The surface this nanobody covers on the 2'-5' RNA ligase from Micromonosporaceae spans strands, loops and parts of helices. It mixes leucines and prolines with charged side chains, many of them arginines.

Target sequence: MRTVELVCDPALEATVRAAWDRLAAVGLPSLARNIHPTNRPHLTLAAVDAFPPGAQARLAALCAAALPLPTHLDRITVLDGSAPLVWLVRPTPALTALHAGVWAVLSAAEGRRPWHEPGRWIPHLSLALRFRDADRRRARAVAGAARPTGAFVGARSYDGETRTVTALGG

Starting nanobody, the first lead: QVQLQESGGGLVQPGGSLRLSCAASGFTFDVLQTSWVRQAPGEGREWVSSILYDSGVTYYADSVKGRFTIARDNVKNTLYLLMDSLKSDDTAVYYCARFDSEDGKWSWGQGTQVTVSS

A model of the two together, with the target as the first chain:
């Protein structure tokens, strides 16, 4: 699996990591428990099995032209499907345009994940994987009720086979 | 709780036009996007079009691009789908859907039938 991901400015990243830590401190599921060096707060724009030829350069150019992107987090919730606990990201015209561009660059990719299709995609930062919906309100009380602002300032691709990241641009 | 009700479906000839409406009632706290989805007999649901709440940016499936237009009226809390150049393949029940940030789930209406037949 290969992803295209945005990463936060340092202050927003610290805010999200603090929420991860608060969840872990009370025994709730949290990404704070993932000690792998590539683990950091991020927004996934797309996921595929493999990039088509030339896609990485095109993605890097697209991200470099769009970043930094001001962002505003919305509330914390549990999404349907795989049930991650997430901080929702408010979509803006600039974020939406970048996402649509990334989707188009990857139109020939193998295994392009359908939940990242424009119109189905709900932008978010994960706080935990496979979280019980029954614990949603407790998670909000512990992780925070704030709707912080900041910016996405970098882009990367994660390679799930090698567990490595590659910067996309800049 | 948001309650969604679609209307404006019916029987139309190929090449014809329809306007679907989706009225929302009840509490609406945070709405990130709203969408039209359709389901033909014996098939799964197919996404048709979406509009983002804040920006008004619109998205369309390739199968309807250039023929359908999504619009909304925030004063009336109503979503529209203007369908032109209808084809028999557009025959389906059309649903509107809104993402609810509180529940992390999509809310759906009951649907309205569109039939394109000569």

Residues are numbered sequentially along each chain, not by an antibody scheme. Every structure and outcome here comes from computation, and none has been checked in the laboratory.

What happens when the binder's CDR3 takes G to K at position 104?

Prediction: The substitution is predicted to impair binding severely. G104 makes a backbone hydrogen bond to target T77, whereas the lysine design has no reliable placement on the target. Glycine may allow a close approach or a backbone shape that a long side chain cannot.

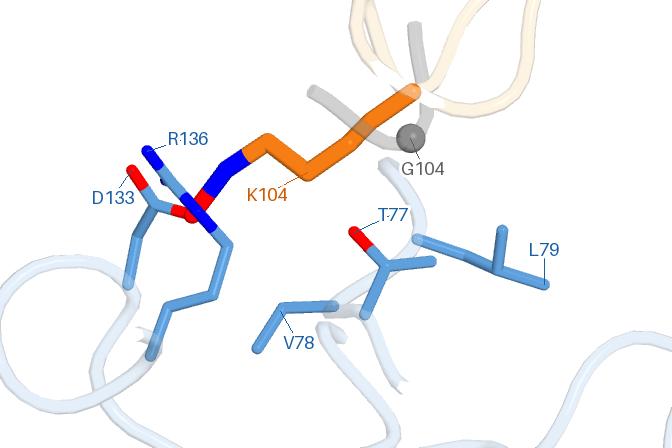
G to K at position 104, with the old residue gray, the new one orange, and target T77, V78, L79, D133 and R136 blue. Dashes in these pictures mark polar contacts in a single prediction; a bond that most other predictions lack is treated as absent in the text.

How does the binder respond to Y to V at position 59, in CDR2, with F to W at position 99, in CDR3?

Prediction: This pair is predicted to impair binding greatly. Binder Y59 lies against target T96 and P118 and hydrogen-bonds to the T96 backbone, while F99 meets the target's hydrophobic L79, L88 and I122. Valine may be too short or tryptophan too bulky, but no dependable complex emerges to tell us.

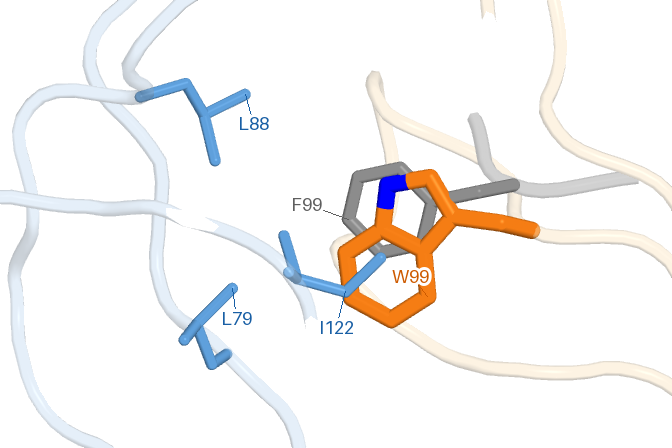
F to W at position 99, beside target L79, L88 and I122.

What about F to Y at position 99 with D to S at position 103, both in CDR3?

Prediction: Binding is predicted to be impaired, so the starting design remains the current lead. Y99 keeps target I122 but loses L79 and L88, and S103 gives up the salt bridge to target R136. A hydroxyl may suit the hydrophobic patch poorly, though either substitution could be responsible.

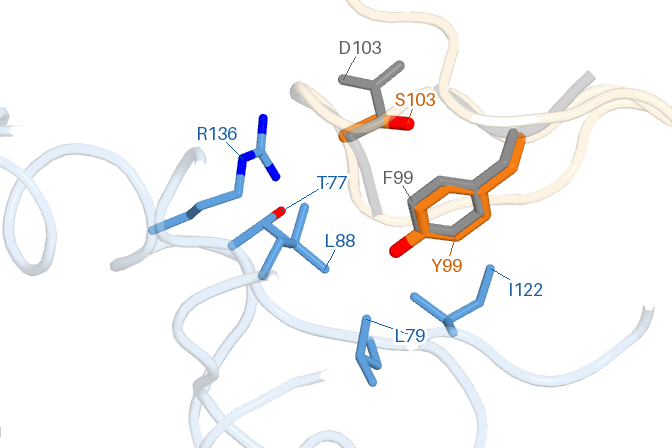
F to Y at position 99 and D to S at position 103, with target T77, L79, L88, I122 and R136.

What does one added methyl group do, in S to T at position 101 of CDR3?

Prediction: It is predicted to improve binding, and this design becomes the current lead. Serine only grazes the target, while threonine rests against target R75 and L88, probably filling a small gap. The gain comes even though binder V57 loses target P93 and binder D103 loses its salt bridge.

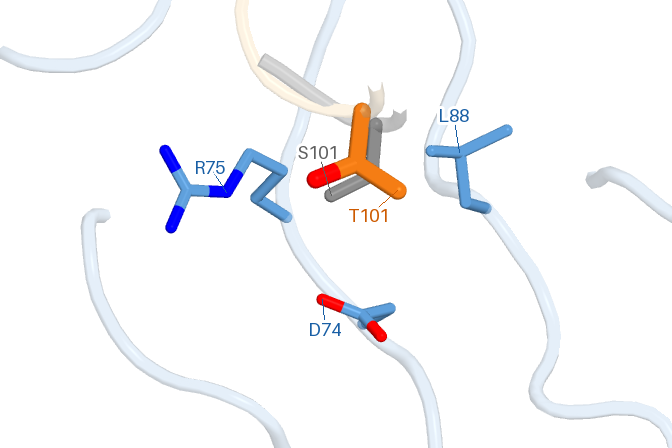
S to T at position 101, near target D74, R75 and L88.

Where do Q to T at position 33, in CDR1, and G to E at position 104 take us?

Prediction: Together they are predicted to impair binding sharply. In the current lead, Q33 hydrogen-bonds to the backbone of target G119, and G104 bonds to target T77. The new design finds no convincing bound arrangement. Both charges at 104 now accompany this result, which suggests a need for glycine, although T33 may contribute.

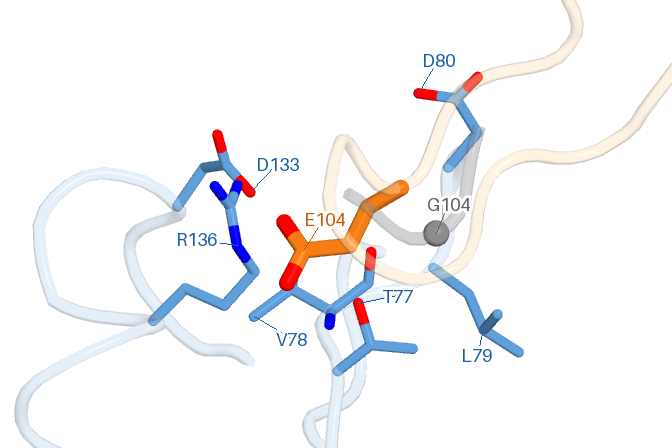
G to E at position 104, laid onto the earlier design's pose, with target T77, V78, L79, D80, D133 and R136.

Suppose two leucines become aromatic: what follows from L to F at position 32, in CDR1, and L to W at position 52, in CDR2?

Prediction: The design is predicted to impair binding. Both leucines touch target P91, and L52 also touches T96. The rings keep these contacts, with F32 adding target L88, V89, I122 and P123 and W52 adding P123. Elsewhere, binder Y59 loses target G119 and binder K105 loses D80, so the bulk may shift the fit.

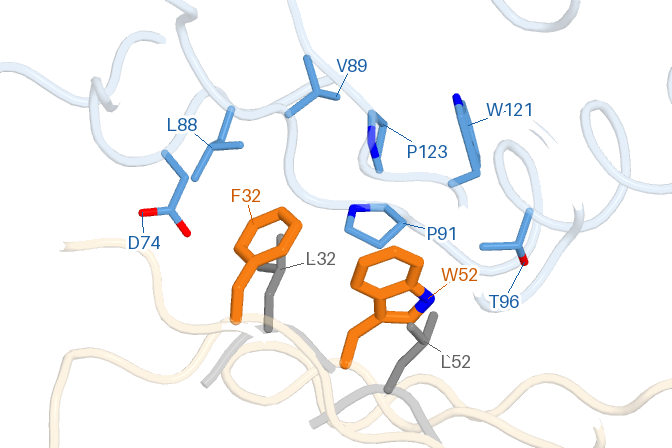
L to F at position 32 and L to W at position 52, among target D74, L88, V89, P91, T96, W121 and P123.

What is the effect of removing a CDR3 charge, with E to T at position 102?

Prediction: Binding is predicted to stay about the same, and the current lead keeps E102. Threonine loses the salt bridges to target R75 and R140 but retains a backbone hydrogen bond to R140. New contacts may compensate, as binder T101 reaches target D74 and the backbone of binder D103 bonds to target T77.

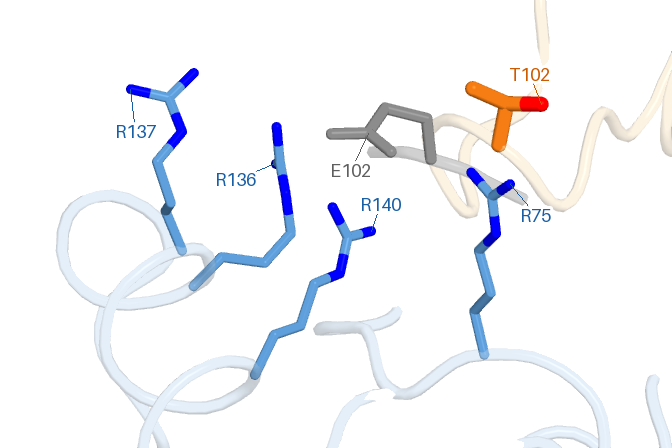
E to T at position 102, with target R75, R136, R137 and R140.

How does S to W at position 55, in CDR2, combine with F to L at position 99?

Prediction: The combination is predicted to impair binding heavily. S55 sits against target P93 and F99 against the hydrophobic patch, and with both replaced the binder cannot be placed with confidence. Crowding at the proline and thinner coverage of the patch are both plausible causes.

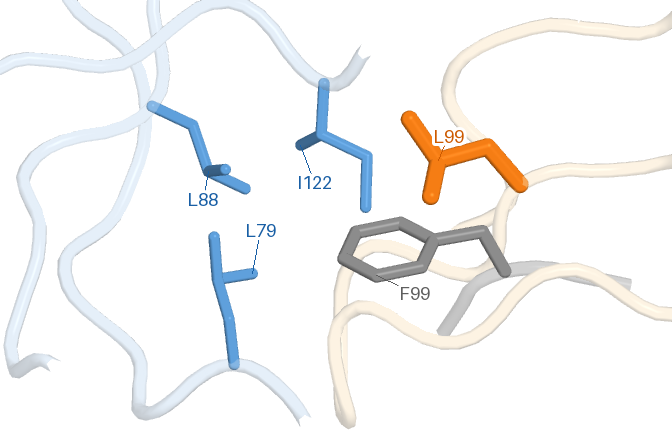
F to L at position 99, beside target L79, L88 and I122.

What if one aromatic replaces another, with Y to W at position 59?

Prediction: Tryptophan is predicted to improve binding, and it joins T101 in the current lead. It touches the same target residues as tyrosine, T96, P118 and G119, while the binder's framework W47 loses P118. The broader ring may cover this surface more fully, but the contacts alone do not explain the gain.

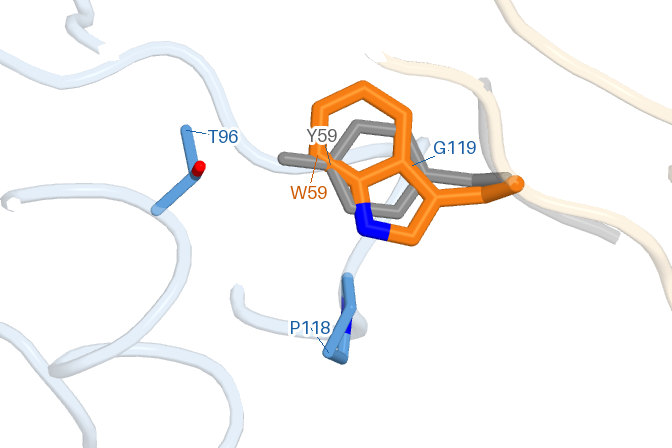
Y to W at position 59, with target T96, P118 and G119.

What comes of Q to W at position 33 together with L to Q at position 52?

Prediction: These substitutions are predicted to impair binding. W33 trades the hydrogen bond to target G119 for contact with P91, which Q52 also touches. Binder S50, S55 and W59 lose packing against target G119, P93 and T96 respectively, suggesting that CDR2 is nudged out of place.

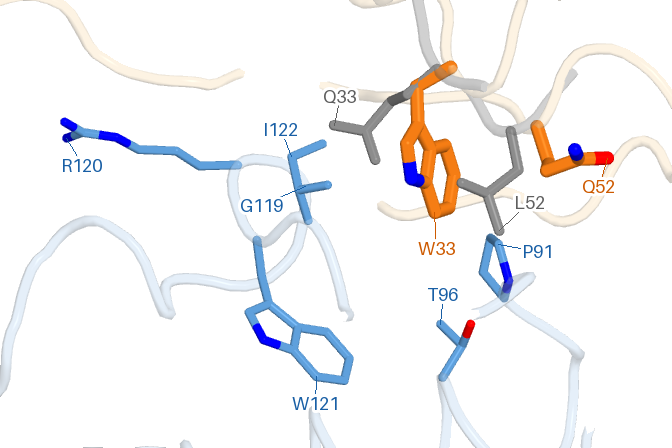
Q to W at position 33 and L to Q at position 52, with target P91, T96, G119, R120, W121 and I122.

And if two side chains shrink, through Q to S at position 33 and W to L at position 59?

Prediction: Impaired binding is predicted here too. S33 loses the bond to target G119 and makes no lasting contact, and binder S50 also lets go of G119. L59 holds target T96 but not P118 or G119. A looser grip on this target loop is a likely cause, though we cannot divide the blame.

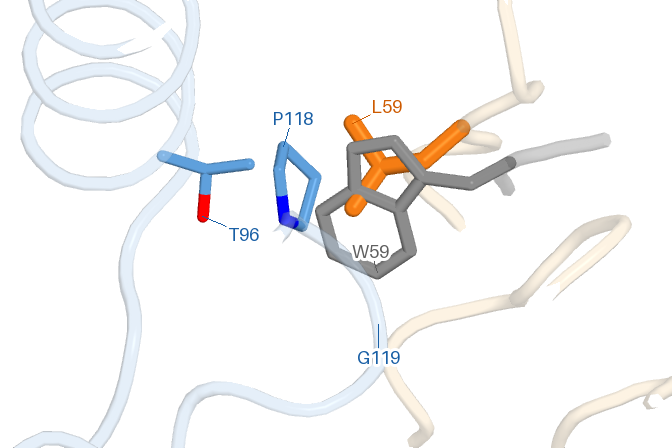
W to L at position 59, with target T96, P118 and G119.

How do Q to I at position 33 and S to Q at position 35, both in CDR1, fare?

Prediction: The pair is predicted to improve binding, and both enter the current lead. I33 gives up the hydrogen bond and only brushes target G119 and I122. Q35 has no stable contact, where serine skimmed G119. The benefit may be indirect, since target R90 gains a backbone hydrogen bond from binder V31, packing from L32 and a salt bridge from D54. Neither substitution can be credited alone.

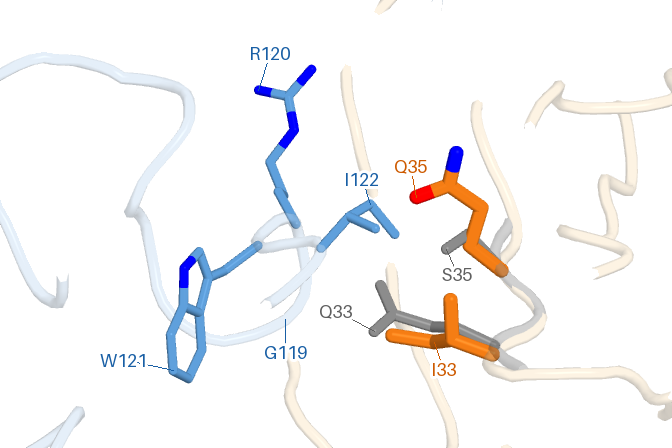
Q to I at position 33 and S to Q at position 35, near target G119, R120, W121 and I122.

What does L to W at position 52 do on its own?

Prediction: In the current lead, it is predicted to impair binding severely. Tryptophan touches target P91 as leucine does, but the hydrogen bonds from binder V31 to target R90 and from binder S50 to target G119 disappear. Despite some new contacts elsewhere, the large ring seems to unsettle its neighbours.

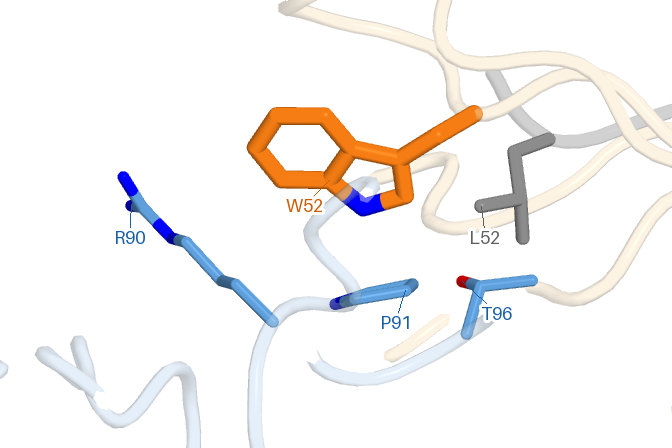
L to W at position 52, beside target R90, P91 and T96.

What about a substitution of equal size, L to I at position 52?

Prediction: Isoleucine is predicted to impair binding, though less than tryptophan. Contact with target P91 survives, but binder V31 and L32 lose target R90, and binder T101 loses a hydrogen bond to target D74. Branching next to the backbone may fit this spot less well than leucine's shape.

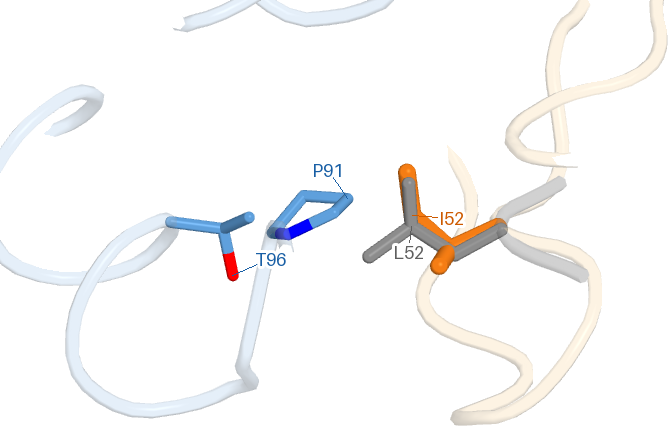
L to I at position 52, beside target P91 and T96.

What should we expect from D to Y at position 54, in CDR2, with T to S at position 101?

Prediction: This design is predicted to impair binding. Y54 scarcely reaches target R90, where aspartate forms a salt bridge, and binder V31 and L32 lose that arginine too. S101 gives up threonine's hydrogen bond to target D74 and its packing against D74 and L88. The earlier comparison at 101 suggests that serine bears some of the cost, while tyrosine's share is unknown.

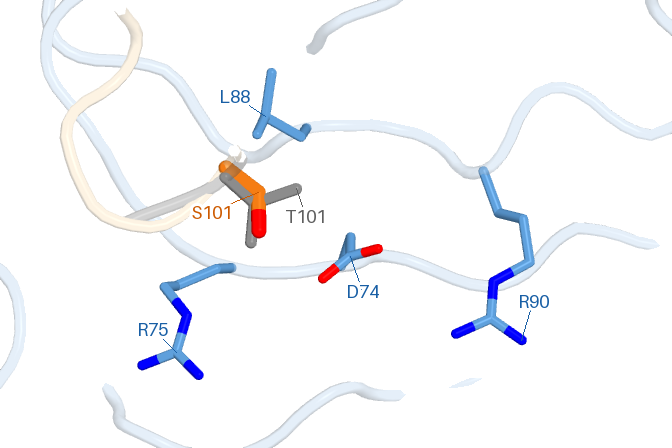
T to S at position 101, with target D74, R75, L88 and R90.

The best design overall carries Q to I at position 33, S to Q at position 35, Y to W at position 59 and S to T at position 101. Together they are predicted to improve binding greatly over the start, and the interface is modelled with confidence.

Final sequence: QVQLQESGGGLVQPGGSLRLSCAASGFTFDVLITQWVRQAPGEGREWVSSILYDSGVTWYADSVKGRFTIARDNVKNTLYLLMDSLKSDDTAVYYCARFDTEDGKWSWGQGTQVTVSS

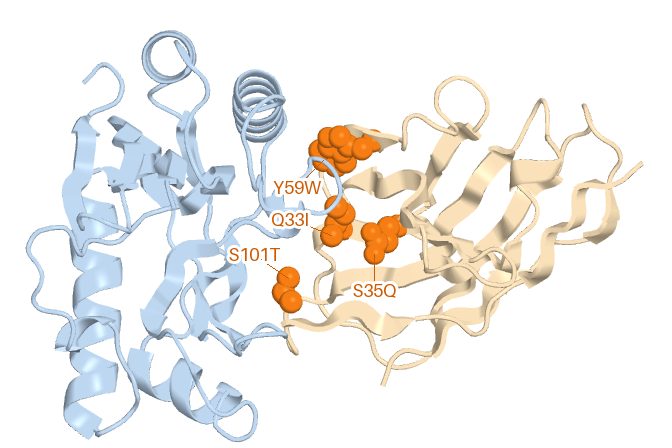
The whole final complex, with the target pale blue, the binder pale orange and the side chains that differ from the start as orange spheres.

So what does this target want from a binder? In CDR3, the predictions favor phenylalanine at 99 against target L79, L88 and I122, threonine at 101 against D74 and L88, and glycine at 104 beside T77. Binder E102 pairs with target R136, R137 and R140, although threonine does about as well in the one design that tests it.

In the other loops, they favor a broad aromatic at 59 over target T96, P118 and G119, and leucine at 52 against P91. They also favor I33 and Q35 as a pair, with binder V31, L32 and an acidic D54 gathered around target R90.

They argue against lysine at 104 and against tryptophan or isoleucine at 52. Glutamate at 104, smaller aliphatic residues at 59 and replacements for F99 or D54 also look unfavorable, though each is seen only alongside another substitution. Extra contacts alone do not ensure better predicted binding, so judge each side chain also by what happens to the rest of the interface.